Designing a minibinder for redox-active disulfide protein 2

The target is bacterial redox-active disulfide protein 2: MIQVKILGTGCAKCNQLADAVKALIAADSIVAEVEKVEDIQKIMSYNVLSTPALVVDGEVRASGRVPSADELRSLLSPKAKGCCCKGSSGSSCC

The starting binder is: SFREYMVRRLMMRILKLLLKGPKSEREYEEIRRLVREFIRYASRRYLEDLLDMLKLFMKYYKKRSERMFRFVEEIYRRVERAAERKPQ

Modelled complex:
Amino acid sequence: MIQVKILGTGCAKCNQLADAVKALIAADSIVAEVEKVEDIQKIMSYNVLSTPALVVDGEVRASGRVPSADELRSLLSPKAKGCCCKGSSGSSCC
Amino acid sequence: SFREYMVRRLMMRILKLLLKGPKSEREYEEIRRLVREFIRYASRRYLEDLLDMLKLFMKYYKKRSERMFRFVEEIYRRVERAAERKPQ
């Protein structure tokens, strides 16, 4: 289950992000929980400089903007950062 | 860029001090100093980002501390005026 947090007030961009995330979860049948975080103490714990911010499983994936639906689909995926070996050129994994 | 790095560091420091809450007149003045520096170097977009964060602090302090609410309101007005003077 994916934990999604949307940091910010009920401003227009914050609402747009919340609506887009919920729509995508429903459309793609993603197993996720969505929480709005409006408390400045909690928001500041993520060290963001702008709102709205999208947090997925404790990681800030976007801030200060509303990503496109295609980008949100990617951002809600549990991506491996510094991914291990792939068939692509050049970089060693791990 | 170095300017962008410095501006982001100033902004984070201002926000953290506002969250901690100044405990003395010296600490209030330190926040004012950092805000003056931020205004000097920040583009309009960074000033507008700070305004958005300051609104969250005003909401937070409104029912918790009248002094902090008024102080954040003072900072908000200074940043707002500065943003109006800067090009996009």

All structures here are computer models, and the effects on binding are predicted from them rather than measured.

Is the Met11Arg/Met53Leu variant predicted to bind the target more strongly? Both binder methionines rest against target Leu49, and Met53 also meets Ser50. No, it appears to bind far more weakly, so the start remains the running best. Arg11 still reaches target Leu49, but Leu53 only grazes the surface, and binder Arg8 and Met12 lose contacts. The shorter leucine may fill its space poorly.

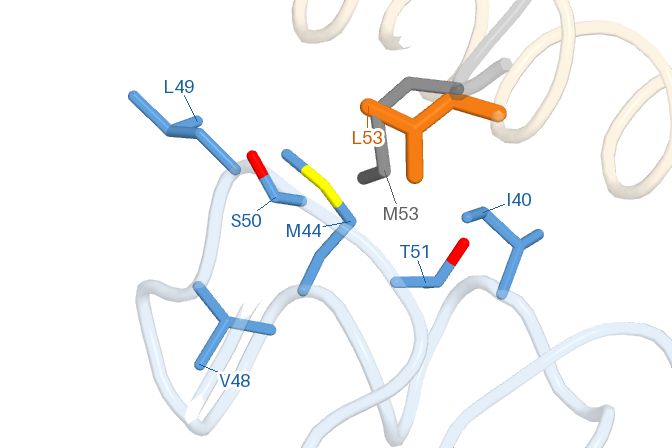
Met53Leu beside target Ile40, Leu49 and Ser50, with the old side chain gray, the new one orange and target residues blue. The close-ups each come from a single predicted structure, whose polar contacts are dashed; the text counts only contacts that most of the models share.

If we make Met12Asn/Phe57Gly, do we lose predicted affinity? Binder Met12 touches target Asn47 and Leu49, while Phe57 covers target Ile40. Yes, predicted affinity falls. Asn12 keeps only Leu49, and Gly57 makes no lasting contact. New contacts from binder Asp49 and Met53 apparently cannot make up for the lost nonpolar surface.

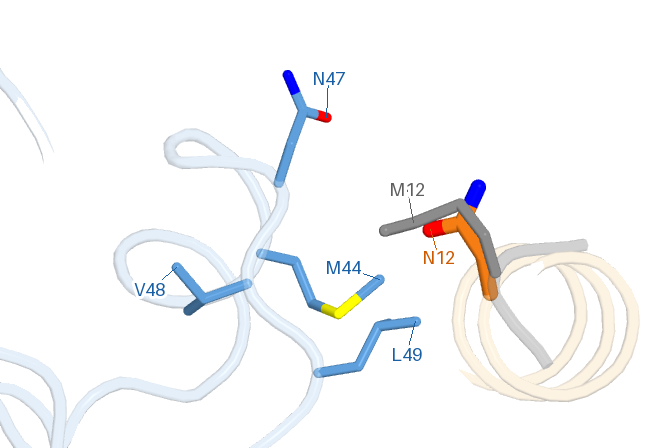
Met12Asn beside target Asn47 and Leu49.

Does Asp49Glu/Phe57Val leave predicted binding unchanged? Binder Asp49 lies against target Ser50, and Phe57 against target Ile40. No, it goes down sharply. Glu49 adds a hydrogen bond to Ser50, but Val57 hardly reaches Ile40, and binder Leu19 loses target Gln41 and Met44. Removing the ring may loosen the surrounding packing.

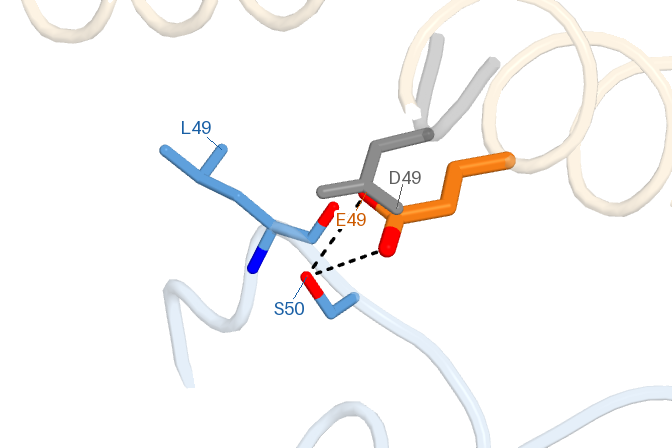
Asp49Glu beside target Leu49 and Ser50.

True or false: Leu19Val/Leu56Tyr/Phe57Leu/Tyr60Gln makes a weaker binder in the model. Binder Leu19 touches target Gln41 and Met44; the other three surround target Ile40, with Leu56 also meeting Thr9 and Tyr60 hydrogen-bonding to Gln41. True, it is predicted to become weaker. Val19, Tyr56 and Leu57 all touch Ile40, but Gln60 disengages and Val19 misses Met44, either of which could contribute.

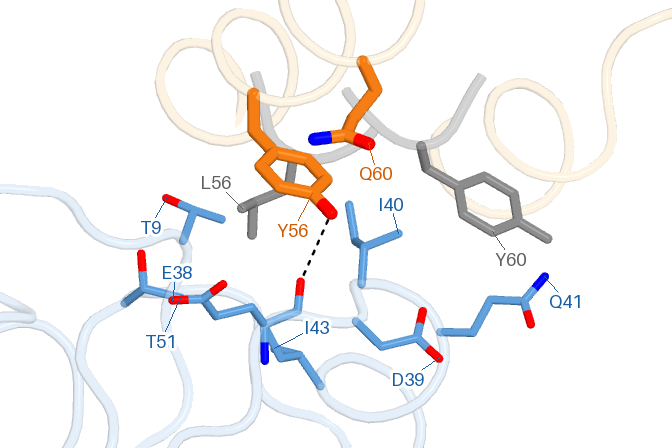
Leu56Tyr/Tyr60Gln beside target Thr9, Ile40 and Gln41.

Is the Arg8Lys/Leu15Arg/Met53Pro/Phe57Leu variant predicted to bind more strongly? On the target, Leu49 meets binder Arg8 and Met53, Met44 meets Leu15, and Ile40 meets Phe57. No, it appears to bind much more weakly. The model finds no reliable placement for it. Proline may disrupt the binder's third helix, and Arg15 puts charge into a nonpolar contact.

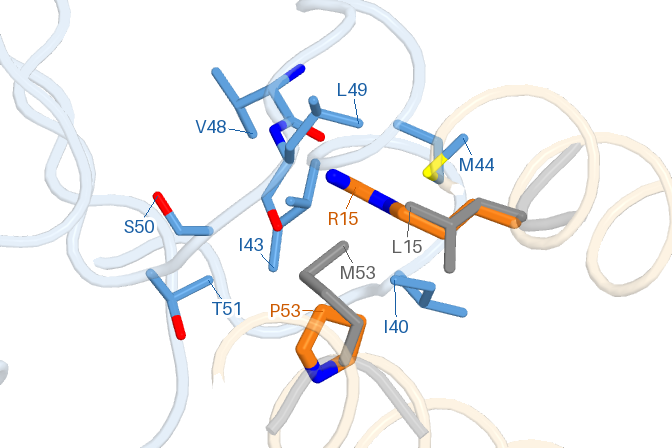
Met53Pro/Leu15Arg overlaid on the earlier pose, near target Met44, Leu49 and Ser50.

If we make Arg8Lys/Asp49Lys/Met53Ser/Leu56Tyr, do we lose predicted affinity? The first three binder positions line the target loop at Leu49 and Ser50, while Leu56 touches target Thr9 and Ile40. Yes, predicted affinity falls steeply. The bound arrangement is uncertain, but small, polar Ser53 and the reversed charge at binder position 49 are plausible causes.

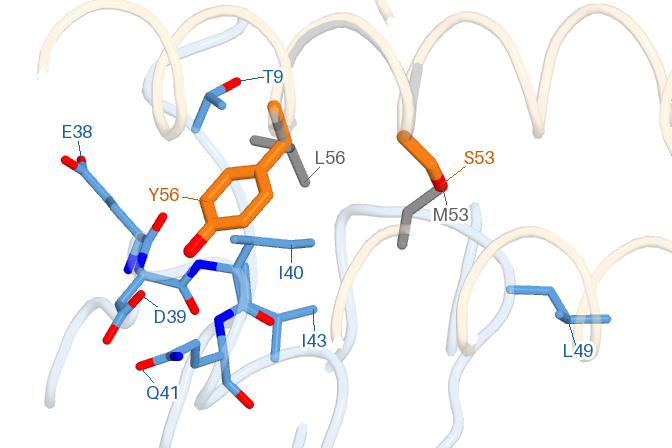
Leu56Tyr/Met53Ser overlaid on the earlier pose, near target Thr9, Ile40 and Leu49.

Does Met11Glu/Leu15Ser/Leu19Met/Tyr60Phe leave modelled binding unchanged? Binder Met11 meets target Leu49, both leucines meet target Met44, and Tyr60 hydrogen-bonds to target Gln41. No, it drops greatly, and no dependable complex emerges. Glu11 and Ser15 probably make the first helix's contact face too polar, and Phe60 lacks tyrosine's hydrogen-bonding hydroxyl.

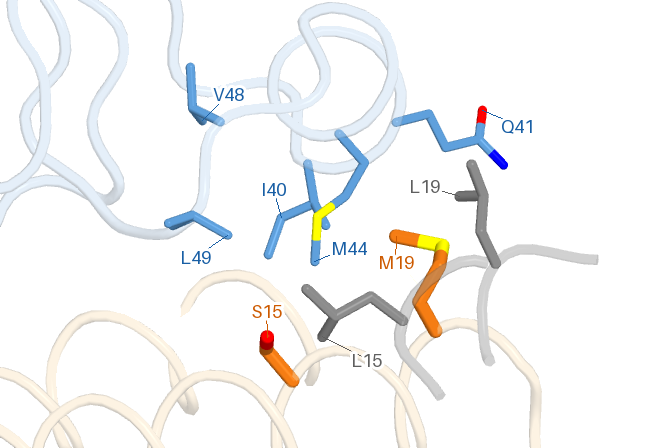
Leu19Met/Leu15Ser beside target Gln41 and Met44.

True or false: Leu19Asn/Asp49Leu/Phe57Lys/Tyr60Phe weakens predicted binding. Binder Leu19, Phe57 and Tyr60 together cover the target helix at Ile40, Gln41 and Met44, and Asp49 meets target Ser50. True, the design is predicted to be far weaker. Its contacts cannot be read with confidence, though asparagine and lysine seem poor partners for that largely nonpolar patch.

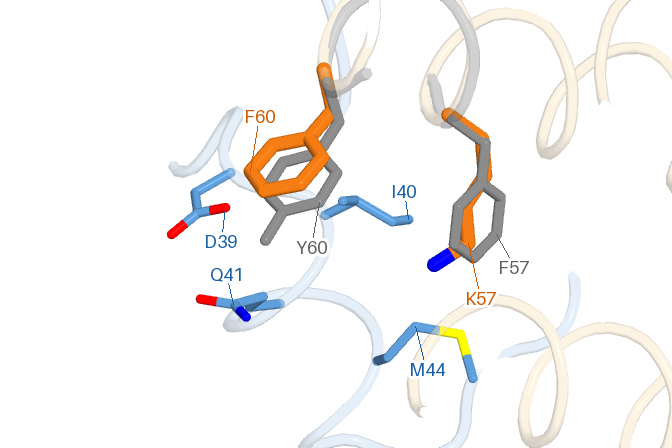
Tyr60Phe/Phe57Lys overlaid on the earlier pose, near target Ile40, Gln41 and Met44.

Is the Phe2Pro/Val35Thr/Asp49Asn/Met53Lys variant predicted to bind more strongly? Binder Phe2 and Val35 have no stable target contact; Asp49 touches target Ser50, and Met53 both Leu49 and Ser50. No, it appears to bind far more weakly, with no settled position on the target. Burying a charge at position 53 may be costly, although this design does not isolate that effect.

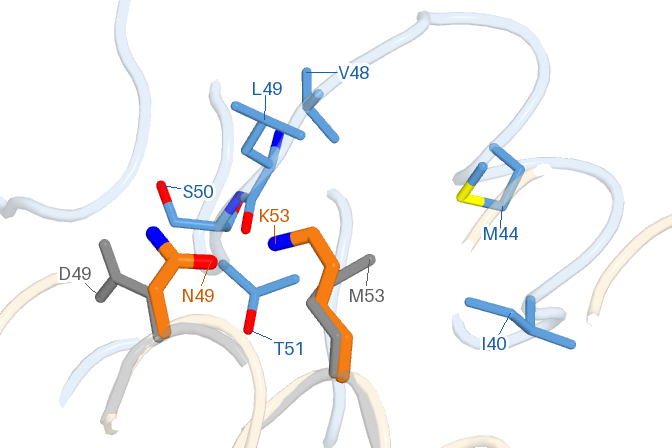
Met53Lys/Asp49Asn overlaid on the earlier pose, near target Leu49 and Ser50.

If we make Met53Phe/Tyr60His, do we lose predicted affinity? Binder Met53 lies on target Leu49 and Ser50, and Tyr60 on target Ile40 and Gln41. No, we gain it in the model, and this design becomes the running best. Phe53 spans target Ile40, Ile43, Val48, Leu49, Ser50 and Thr51, while His60 keeps Ile40 but gives up the hydrogen bond to Gln41. The phenyl ring seems to fill the hollow between the target's helix and loop, though the gain belongs to the pair.

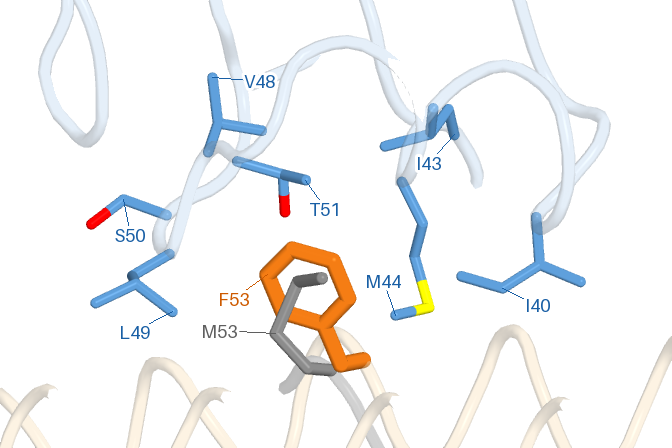
Met53Phe among target Ile40, Ile43, Val48, Leu49, Ser50 and Thr51.

Does Met12Ile/Leu15Ile/Asp49Leu/Phe53Met leave predicted binding unchanged? Binder Met12 touches target Asn47 and Leu49, Leu15 touches Met44, Asp49 now hydrogen-bonds to Ser50, and Phe53 occupies the hollow. No, it falls far below the running best, and the model cannot place the binder reliably. Losing both the ring and the hydrogen bond is a likely reason.

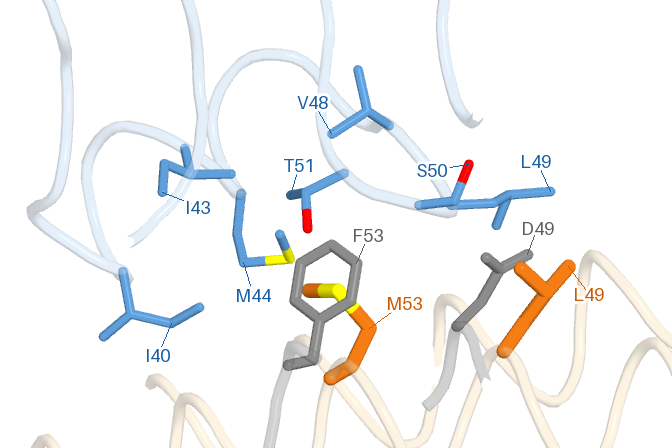
Phe53Met/Asp49Leu beside target Ile43, Val48 and Ser50.

True or false: Leu15Tyr/Leu19Met/Asp49Glu/Lys59Pro makes a weaker binder in the model. Both binder leucines touch target Met44, Asp49 bonds to target Ser50, and Lys59 forms a salt bridge with target Glu38. True, it is predicted to be much weaker, without a trustworthy bound structure. Proline cannot form the salt bridge and may bend the helix, while Tyr15 could crowd Met44.

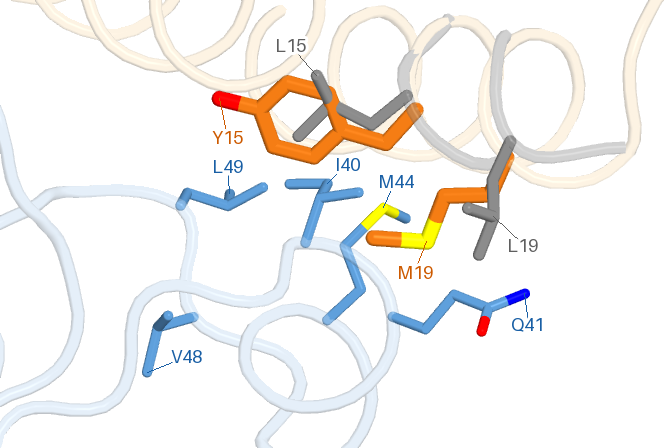
Leu19Met/Leu15Tyr overlaid on the earlier pose, near target Gln41 and Met44.

Is the Met11Gln/Leu15Met/Lys55Ile/Lys62Arg variant predicted to bind more strongly? Binder Met11 meets target Leu49 and Leu15 meets target Met44; neither lysine makes a lasting contact. Yes, it appears to bind more strongly and becomes the running best. Gln11 still rests on Leu49 and also hydrogen-bonds to its backbone. Binder Met15 touches target Met44 and Leu49, Ile55 reaches Thr9, and Leu56 gains Ile43, while Arg62 stays unengaged. The backbone bond and broader packing may both help.

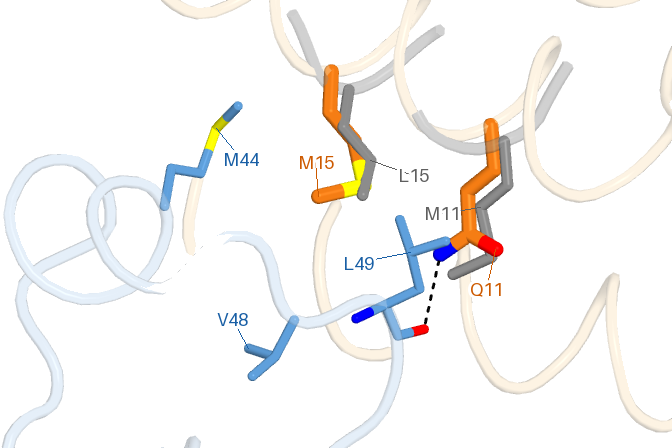
Leu15Met/Met11Gln beside target Met44, Val48 and Leu49.

If we make Phe2Pro/Arg8Glu/Leu56Ile/Glu73Arg, do we lose predicted affinity? Binder Arg8 touches target Leu49, and Leu56 touches target Thr9, Glu38, Ile40 and Ile43; Phe2 and Glu73 have no regular target partner. No, predicted affinity rises, and all four substitutions enter the running best. Glu8 keeps Leu49, Ile56 keeps all but Glu38, and Pro2 and Arg73 remain uninvolved. These contacts do not explain the gain.

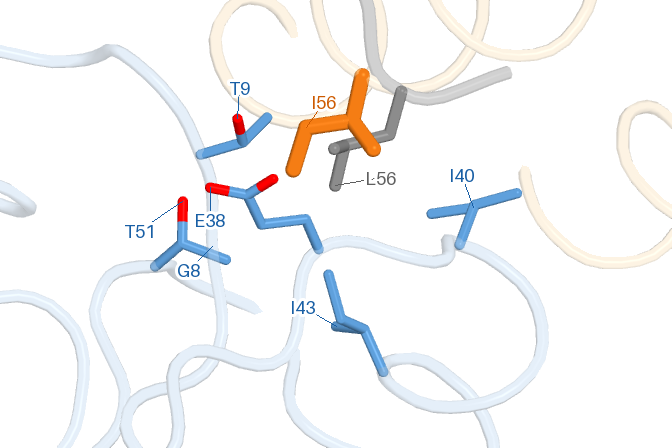
Leu56Ile beside target Thr9, Glu38, Ile40 and Ile43.

Does Gln11Met/Met15Leu/Ile56Leu/Glu84Arg leave computed binding unchanged? Binder Gln11 bonds to the backbone of target Leu49, Met15 touches Met44, and Ile56 touches Thr9, Ile40 and Ile43; Glu84 has no steady partner on the target. No, computed binding goes down. The three restored residues still pack, but the backbone bond and position 56's contact with Ile43 disappear, suggesting that one or both matter.

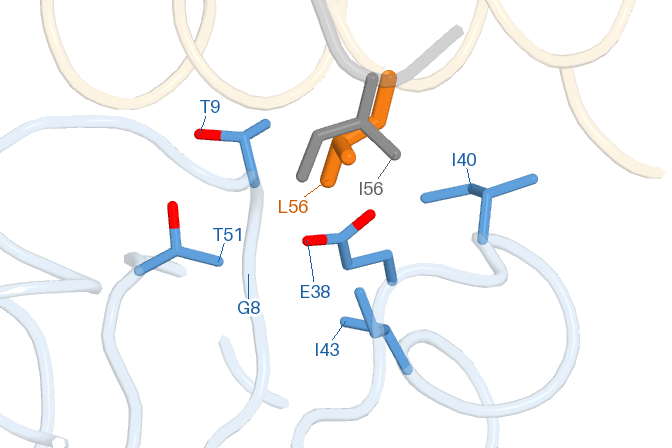
Ile56Leu beside target Thr9, Ile40 and Ile43.

True or false: Gln11Val/Phe53Thr/Phe57His/Lys59Ser weakens predicted binding. Binder Gln11 bonds to target Leu49, Phe53 fills the hollow, Phe57 covers target Ile40 and Met44, and Lys59 now only brushes target Thr9 and Gly10. True, the design is expected to be far weaker, and its placement is unresolved. Threonine and histidine probably cannot replace the two nonpolar rings, and valine's side chain cannot hydrogen-bond.

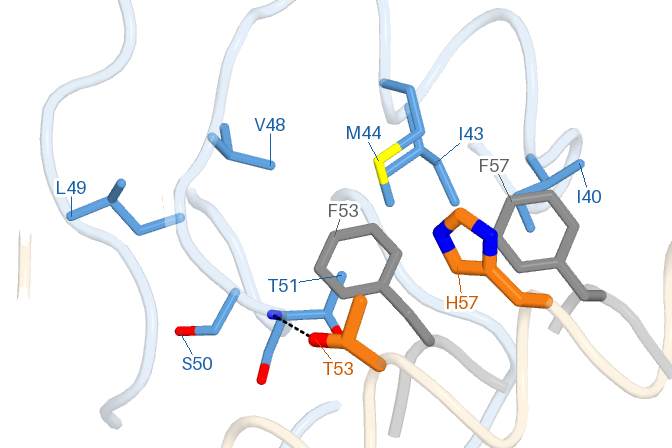
Phe53Thr/Phe57His beside target Ile40, Ile43, Met44 and Leu49.

Is the Gln11Met/Ile56Gly/Lys59Asn/His60Val variant predicted to bind more strongly? Binder Gln11 bonds to target Leu49, Ile56 touches target Thr9, Ile40 and Ile43, Lys59 skims Thr9 and Gly10, and His60 meets Ile40. No, it appears to bind far more weakly. Met11 packs without the hydrogen bond, Gly56 and Asn59 scarcely reach Thr9, and Val60 only grazes Ile40. The smaller side chains likely leave this patch uncovered.

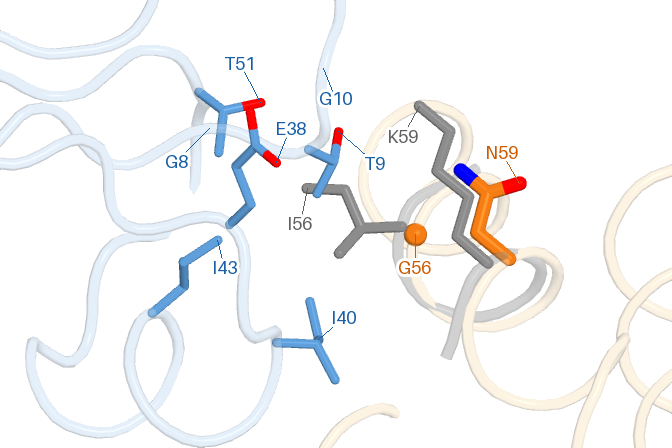
Ile56Gly/Lys59Asn beside target Thr9, Gly10, Ile40 and Ile43.

The best design overall combines Met53Phe/Tyr60His, Met11Gln/Leu15Met/Lys55Ile/Lys62Arg and Phe2Pro/Arg8Glu/Leu56Ile/Glu73Arg. It is predicted to bind far more strongly than the start, through a confidently modelled interface. Its sequence is: SPREYMVERLQMRIMKLLLKGPKSEREYEEIRRLVREFIRYASRRYLEDLLDFLIIFMKHYRKRSERMFRFVREIYRRVERAAERKPQ

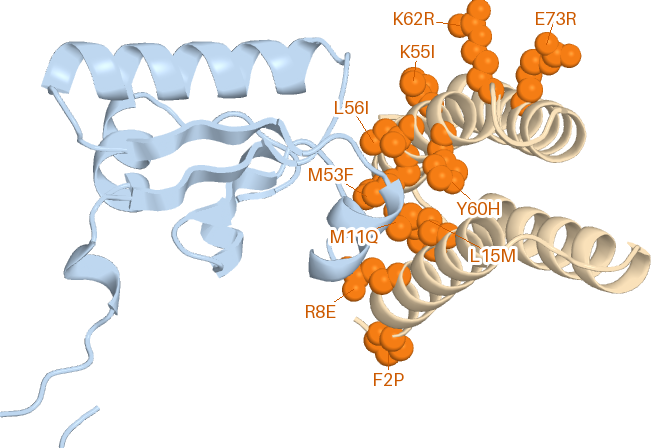
The final complex, with the target pale blue, the binder pale orange and side chains that differ from the start as orange spheres.

The predictions favor a binder that covers the target's nonpolar patch at Ile40, Ile43, Met44 and Leu49. On the binder's third helix, that means an aromatic Phe53 between the target's helix and loop, bulky nonpolar Ile56 and Phe57 around target Ile40, a ring at position 60, and Asp49 beside target Ser50. On the first helix, they favor nonpolar Met12, Met15 and Leu19, with Gln11 hydrogen-bonding to the backbone of target Leu49. Because substitutions come in groups, these individual roles are inferred. The predictions disfavor designs with proline in the third helix, small side chains at binder positions 53, 56 or 57, or charges at 11, 15, 53 or 57.